The target is a type VI secretion protein from Pseudomonadota, or possibly one domain of it.

Target sequence: MSARLFLTFGFALLAGCSFFGPKVDLDSLTLDVAPKANDDTPIAVDFIAVNDPDLLKQLSGISARQWFAEREQYQRDYRQLMSVWGLELVPGQFIDRQPFPLGGKRAAGLLVFASYNTPGAHRLRLDDQSDAWLKFDSREMSLVSKEN

The binder is a nanobody of 125 residues, with this starting sequence: QVQLVESGGGLVQAGGSLRLSCAASGRTSNIVGVGWFRQAPGKEREFVAAIIFITGSKYYADSVKGRFTISRDNAKNTVYLQMNSLKPEDTAVYYCAAGVVDEEDYYGPDYTIYWGQGTQVTVSS

The predicted pose of the binder on its target:
């Protein structure tokens, strides 16, 4: 029966859509924490591969403070729609080209939250690179564009 | 582990309506969502619509938005595609696909995609 062979022949993708869509392209991370970042305190960082566009839109509207306060409930409610990996970074830390554990997960998008002490969303969207350099400055994280 | 059977295809006039069904059997409790795709002769298979079971979220290709509606029976084993205002360009074999979480690792789910065998829709002018 060759009908299944036809079925694996190509498919249409919607930007930021459904679990039928693309896989996370990101394979490796460089994590670059400035000396005395975050008032010289550790920074928790969570990466979230979200495979539902409506959930992705919802999470794209919250701050890191809200994510870290509510993440247990989000994981209980939406366990089958998200994959989460996190770590704690310290001021002055440099991690060169760490393998990214969520690479290859199907996702509508990839979000990052960082637990800075200062006000702000402290959230990034990482959708379209195979290697990323994240810089954690005194009051904010950013993506260094040279990793494209 | 999951079998999908499409039904409801056929020949219909332009402007008409048709309802496709995707009936799932086997280990259906692990299905996270169902999508519809279509493939016309000489063209690549394209996304049509999807529904995510946990959130109830529905997604449509721009070419069918406003004309097609995806829905799920509360019995949880059948997903429908209501196709209204049909055009000759809608002529294709329509496939349903299910996203199934067969395995999870420490970080979250891994999905397997199961496909039905397809049902022909032909829209005559």
């Amino acid at each position: 029966m060759s009908a299944r062979l036809f079925l694996t022949f190509g498919f249409a993708l919607l930007a930021g859509c459904s679990f039928f869509g693309p896989k996370v392209d990101l394979d490796s991370l460089t994590l670059d924490v400035a000396p005395k970042a975050n008032d010289d305190t550790p920074i928790a960082v969570d990466f979230i591969a979200v495979n539902d566009p409506d959930l992705l839109k919802q999470l794209s509207g919250i701050s890191a403070r809200q994510w870290f306060a509510e993440r247990e409930q989000y994981q209980r409610d939406y366990r089958q729609l998200m994959s989460v990996w996190g770590l704690e970074l310290v001021p002055g830390q440099f991690i060169d080209r760490q393998p990214f554990p969520l690479g290859g997960k199907r996702a509508a998008g990839l979000l990052v939250f960082a637990s800075y002490n200062t006000p702000g969303a402290h959230r990034l969207r990482l959708d379209d690179q195979s290697d990323a350099w994240l810089k954690f400055d005194s009051r904010e994280m950013s993506l260094v564009s040279k990793e494209n | 582990q999951v079998q999908l059977v499409e039904s409801g295809g056929g020949l219909v006039q332009a402007g008409g309506s048709l309802r496709l069904s995707c009936a799932a059997s086997g280990r259906t409790s692990n299905i996270v969502g169902v999508g519809w795709f279509r493939q016309a002769p000489g063209k690549e298979r394209e996304f049509v619509a999807a529904i995510i079971f946990i959130t109830g979220s529905k997604y449509y290709a721009d070419s069918v938005k406003g004309r097609f509606t995806i829905s799920r029976d509360n019995a949880k084993n059948t997903v429908y595609l209501q196709m209204n205002s049909l055009k000759p360009e809608d002529t294709a074999v329509y496939y349903c696909a299910a996203g199934v979480v067969d395995e999870e690792d420490y970080y979250g789910p891994d999905y397997t995609i199961y496909w039905g065998q397809g049902t022909q829709v032909t829209v005559s002018s």

Numbering runs sequentially along each chain, without an antibody numbering scheme. The site on the target takes in a hydrophobic loop containing Phe19 and Phe20, a partly acidic stretch from Asn51 to Asp54, a segment running from helix to strand between Asp77 and Trp85, and a loop carrying Lys105 and Arg106. All structures and changes in binding here come from computational prediction, with nothing measured in the lab. Each mutant is made from the incumbent, the best design so far, and compared with it.

What does S57R+G99Y do to the starting design? Ser57 in CDR2 hydrogen-bonds to and packs against the target's Asp54, while Gly99 in CDR3 only grazes the target's Phe19 and Phe20. The mutant is far less likely to bind, by the model, and is dropped. It has no reliable docked structure, so its contacts cannot be read. Both edits add considerable bulk and may crowd the interface, but neither can be blamed alone.

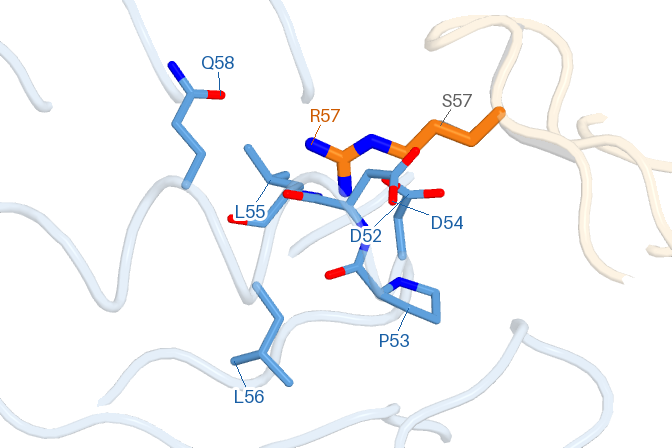
S57R, laid onto the earlier design's pose, is shown near the target's Asp52, Pro53 and Asp54, with the old side chain gray, the new one orange and target residues blue. In every panel, a dashed line is a polar contact in that particular model; the description keeps to bonds found in a majority of the models.

How does I52V fare, given that Ile52 in CDR2 rests against the target's Phe19 and Leu81? It is a better predicted binder and becomes the incumbent. Val52 keeps both contacts and also packs on the target's Asp52. Valine is branched and hydrophobic like isoleucine but one carbon smaller, which may let the loop settle more snugly.

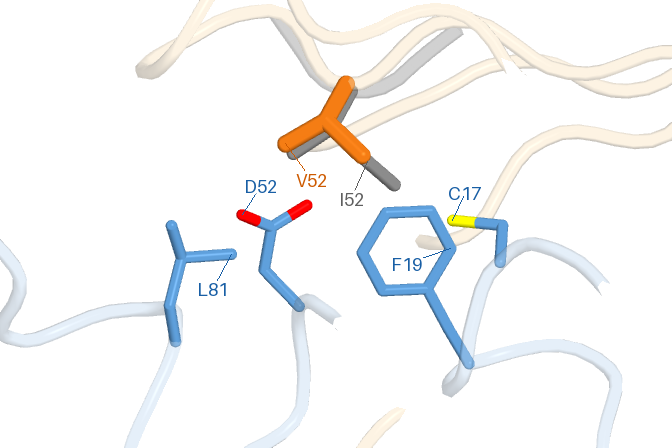
I52V is shown with the target's Phe19, Asp52 and Leu81.

Tyr111 in CDR3 packs on the target's Phe19 and Asn51, and hydrogen-bonds to Asn51 and the backbone of Gln80. What follows from Y111R? The mutant ranks far worse. Arg111 keeps the packing and the Gln80 bond, loses the Asn51 bond, and adds a bond to the Phe19 backbone. It also meets the target's Arg106, as does the binder's Ile113. Contacts remain plentiful, so the likely cost lies in replacing an aromatic ring with a positive charge beside another arginine.

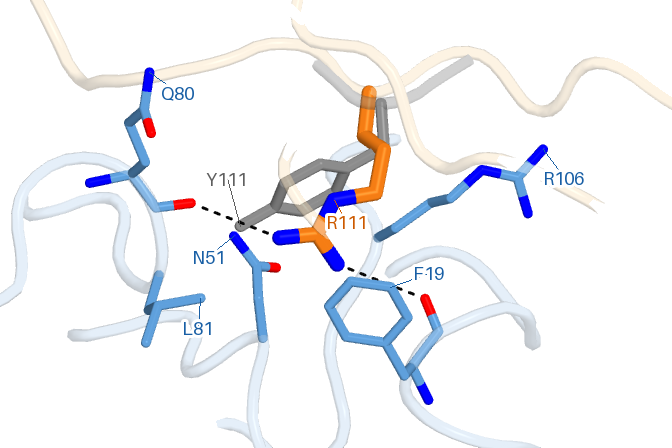
Y111R is shown among the target's Phe19, Asn51, Gln80 and Arg106.

What about V34W+P109S? Val34 in CDR1 just brushes the target's Phe20, and Pro109 in CDR3 lies against the target's Gln80 while its backbone hydrogen-bonds to Lys105. This pair is expected to be a much weaker binder, and the model cannot place it with confidence. Tryptophan may be too large for its position, or losing proline may loosen CDR3; the two effects cannot be separated here.

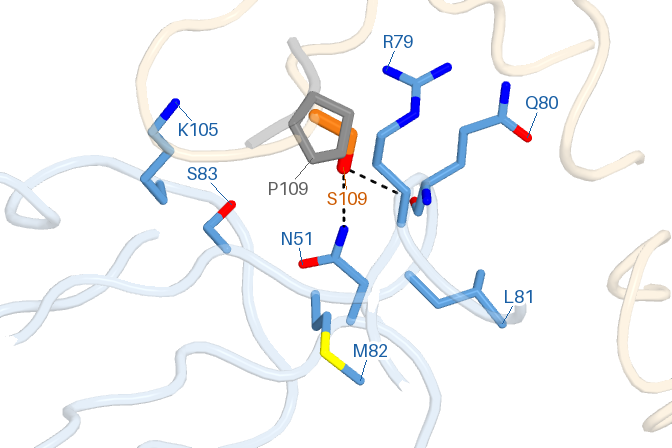
P109S is shown near the target's Gln80, Ser83 and Lys105.

Ser57 bonds to and packs against the target's Asp54, so what happens with S57L? The result is a poorer predicted binder. Leu57 still touches Asp54 but cannot hydrogen-bond to it. Nearby, the binder's Val52 loses the target's Asp52 and Leu81, and the binder's Ile54 loses Tyr78. A small hydroxyl side chain probably suits this acidic spot better than a larger, greasy one.

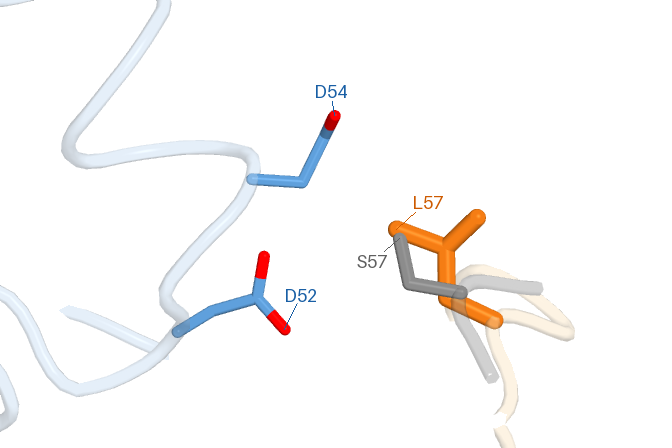
S57L is shown beside the target's Asp52 and Asp54.

Where does P109T lead, replacing the proline that contacts the target's Gln80 and Lys105? By the model, binding becomes far less likely. Thr109 trades those partners for the target's Asn51, Leu81, Met82, Ser83 and Arg106, hydrogen-bonding to the last two. The binder's Tyr107 gains the target's Arg79, while CDR2 loses packing on Asp52, Asp54 and Tyr78. Proline's ring probably holds CDR3 in a shape that the new contacts cannot make up for, which would also fit the earlier mutant containing P109S.

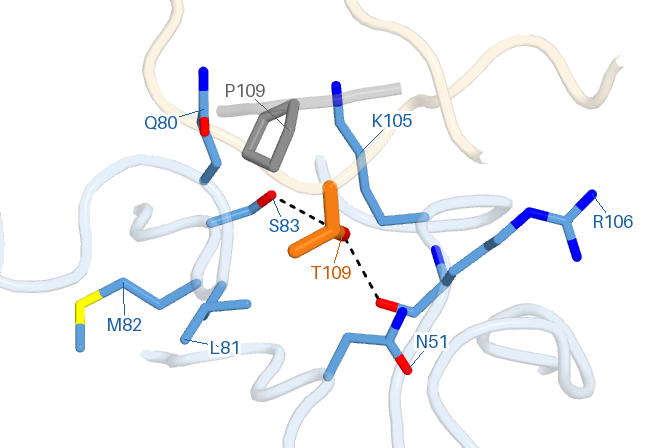
P109T is shown with the target's Asn51, Gln80, Ser83, Lys105 and Arg106.

Ala97, at the base of CDR3, packs on the target's Phe20. What is the effect of A97V? The ranking is about the same, and the incumbent stays. Val97 touches the same ring, suggesting that there is room for a slightly larger hydrophobic group but little to gain from it.

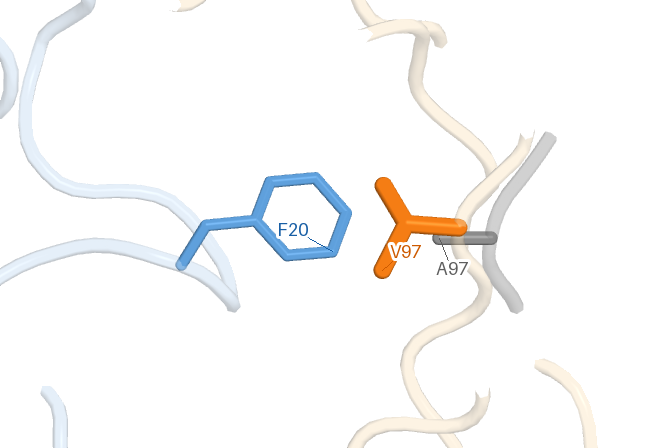
A97V is shown next to the target's Phe20.

How does V52A compare, when Val52 packs on the target's Phe19, Asp52 and Leu81? It is expected to be a weaker binder. Ala52 hardly reaches Phe19 and Asp52 and loses Leu81. The binder's Thr55 gains a hydrogen bond to Asp52, but Ile54 and Thr55 leave the target's Tyr78, and the binder's Tyr59 loses its bond to the Asp54 backbone. Alanine seems too small to fill the space, making valine the best fit of the three residues tried.

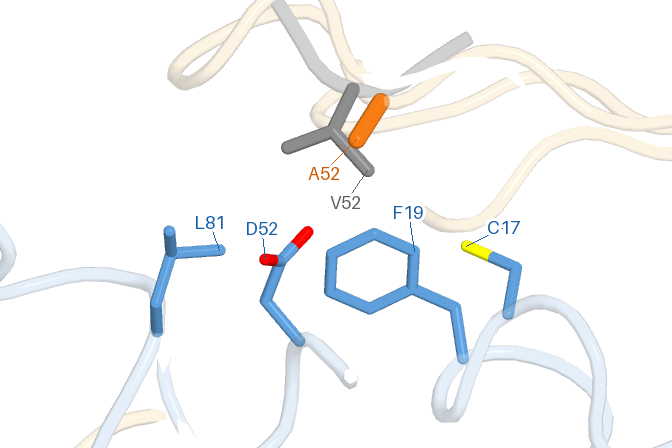
V52A is shown with the target's Phe19, Asp52 and Leu81.

Gly33 in CDR1 makes only glancing contact with the target's Phe19 and Phe20. What does G33E bring? The mutant is a far poorer predicted binder. Glu33 packs on both rings, while CDR2 loses some packing on the target's Asp52 and Asp54. Burying a negative charge against aromatic side chains is probably costly, and the backbone may also need glycine's flexibility.

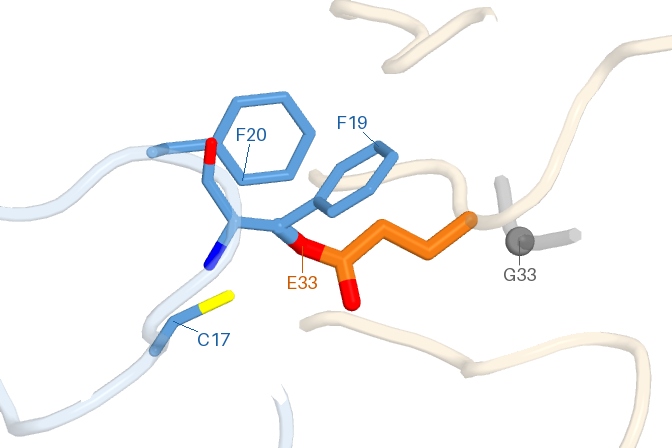
G33E is shown near the target's Cys17, Phe19 and Phe20.

And I113W, at a CDR3 position that already packs on the target's Phe19 and Phe20? It ranks worse. Trp113 touches both rings, but the pose shifts: the binder's Val32, Phe37 and Val52 lose the target's Phe19, Phe20 and Asp52, respectively. The large indole appears to push its neighbours off the surface.

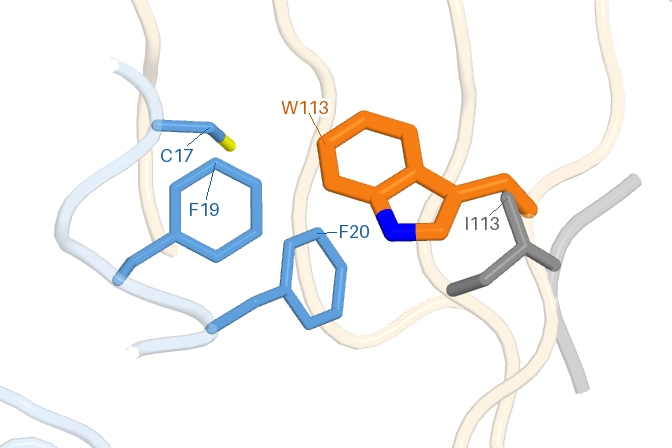
I113W is shown with the target's Cys17, Phe19 and Phe20.

What comes of I54L+V101I? Ile54 in CDR2 packs on the target's Tyr78, Gln80 and Leu81, and Val101 in CDR3 on the target's Gln80. The model finds this mutant more likely to bind, and it takes over as the incumbent. Leu54 keeps Tyr78 and Leu81, and Ile101 keeps Gln80, while the binder's Val52 and Ser57 lose packing on the target's Asp52 and Asp54. The contacts do not explain the gain. A subtly better hydrophobic fit is possible, but neither edit can be credited alone.

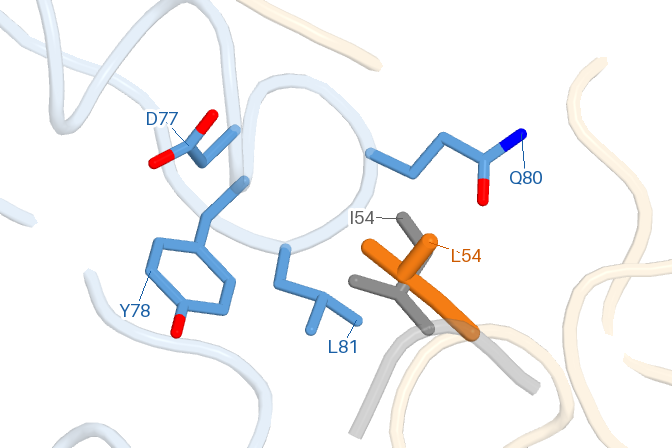
I54L is shown beside the target's Tyr78, Gln80 and Leu81.

In this incumbent, Gly99 only skims the target's Phe20. How does G99L perform? It is expected to be a stronger binder and is carried forward. Leu99 packs on both Phe19 and Phe20. The binder's Phe37 gains the target's Leu14, and the CDR2 packing on Asp52 and Asp54 returns, although the binder's Tyr111 loses Phe19 and its hydrogen bond to Asn51. Leucine probably fills a hydrophobic gap. The earlier tyrosine here may have been too bulky, but it was tried only alongside S57R.

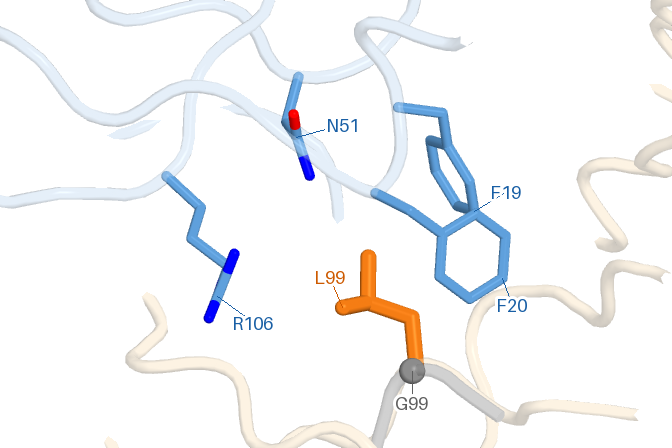
G99L is shown with the target's Phe19, Phe20, Asn51 and Arg106.

What happens with A50N, where Ala50 in CDR2 sits against the target's Phe20? The mutant is less likely to bind, by the model, and is set aside. Asn50 keeps that contact but gains no hydrogen bond to the target. A polar amide is probably unwelcome against the nonpolar ring.

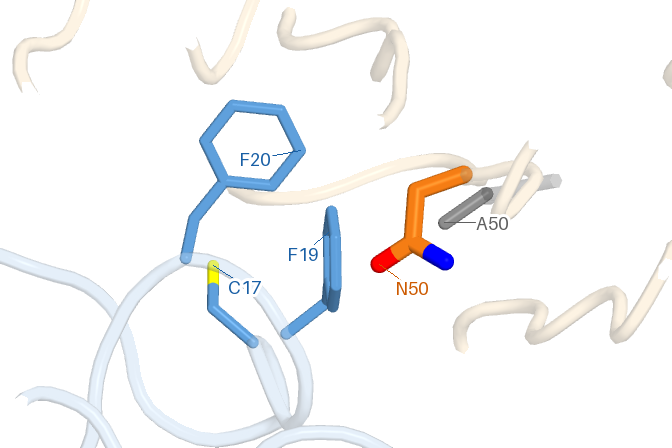
A50N is shown near the target's Cys17, Phe19 and Phe20.

Asn30 in CDR1 has no consistent contact with the target. How does N30S rank? It comes out roughly level with the incumbent and is not kept. Ser30 also stays clear of the target, which probably explains the tie. A new contact between the binder's Phe47 and the target's Leu14 brings no evident benefit.

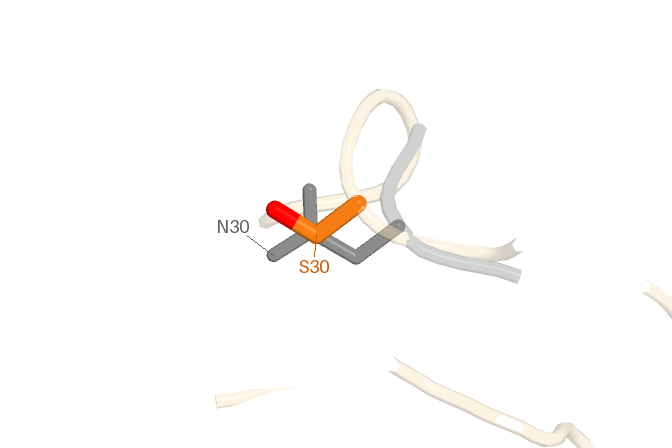
N30S is shown with no target residue close enough to draw.

What does Y106E do, given that Tyr106 in CDR3 has no lasting partner on the target? Predicted binding is essentially unchanged, so the incumbent remains. Glu106 finds no partner either. Even a switch from aromatic to acidic seems to matter little when the side chain stays off the interface.

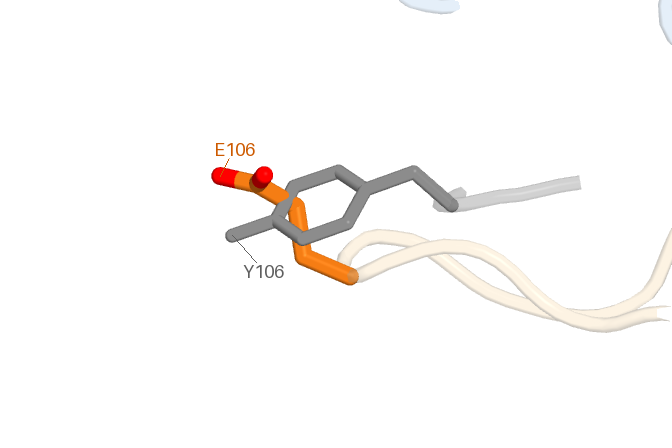
Y106E is shown without any target residue in drawing range.

Lys58 in CDR2 lies between the binder's contacting Ser57 and Tyr59 but does not reliably touch the target itself. What about K58T? The mutant is about as likely to bind, by the model, and is not adopted. Thr58 makes no stable contact either, probably because this position points away from the target.

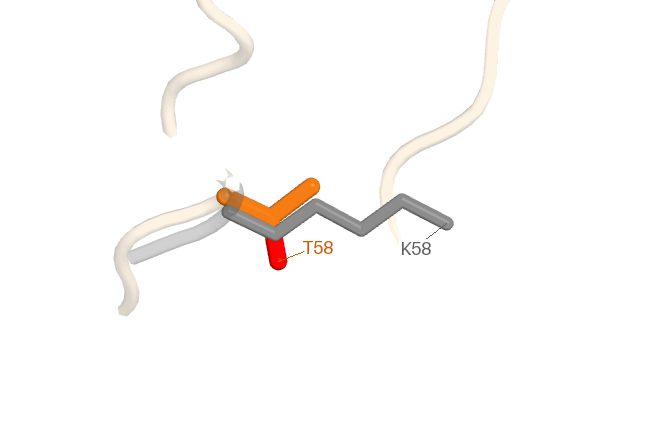
K58T is shown with no target residue near enough to appear.

How does S29N+G108Y turn out? Ser29 in CDR1 lightly touches the target's Gln80, and the backbone of Gly108 in CDR3 hydrogen-bonds to the target's Lys105. The pair makes a poorer predicted binder. Asn29 still only grazes Gln80. Tyr108 keeps the Lys105 bond, packs on the target's Leu102 and Lys105, and bonds to the Val84 backbone, while the binder's Tyr106 gains Arg79. However, the binder's Tyr107 loses its backbone bond to Val84 and its packing on Val84 and Trp85. The new tyrosine may displace its neighbour, though a contribution from S29N cannot be excluded.

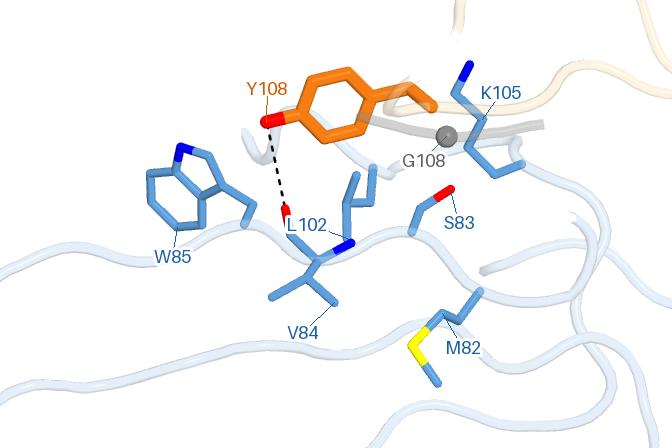
G108Y is shown with the target's Val84, Trp85, Leu102 and Lys105.

The best design overall carries I52V+I54L+G99L+V101I. It ranks far better than the starting design, and its interface is predicted with confidence.

Final sequence: QVQLVESGGGLVQAGGSLRLSCAASGRTSNIVGVGWFRQAPGKEREFVAAIVFLTGSKYYADSVKGRFTISRDNAKNTVYLQMNSLKPEDTAVYYCAALVIDEEDYYGPDYTIYWGQGTQVTVSS

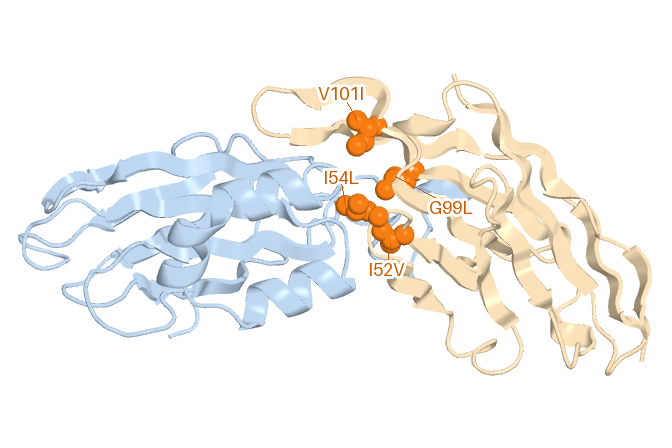
The whole final complex is shown with the target pale blue, the binder pale orange and the side chains that differ from the start as orange spheres.

Against this target, the predictions favor a closely fitted hydrophobic surface around its Phe19 and Phe20. The binder supplies this with Val32, Phe37, Val52, Leu99 and Ile113, along with small nonpolar residues at 50 and 97, while its framework touches the target's Leu13, Leu14, Gly16 and Cys17. Size matters: valine is preferred at binder position 52 and leucine over glycine at 99. The binder's Leu54 and Ile101, favored as a pair, cover the target's Tyr78, Leu81 and Gln80.

Around that core, the modelled interface relies on matched polar groups. The binder's Ser57 and Tyr59 offer hydroxyls to the target's Asp54 and Asp52. Its Glu104 forms a salt bridge with the target's Arg79, and its Asp105 and Asp110 do so with Lys105, although these acidic residues and Tyr59 were never varied. CDR3 does best with Pro109 and an aromatic Tyr111, and probably with Gly108 leaving Tyr107 room to lie along the target's Val84 and Trp85.

The predictions disfavor charged or polar side chains at binder positions 33 and 50, tryptophan at 113, alanine at 52, leucine at 57, arginine at 111 and loss of the proline at 109. The edits tried at 30, 58 and 106 make little difference. Added contacts alone are a poor guide, since the favored designs keep hydrophobic groups on hydrophobic surface without unsettling the loops around them.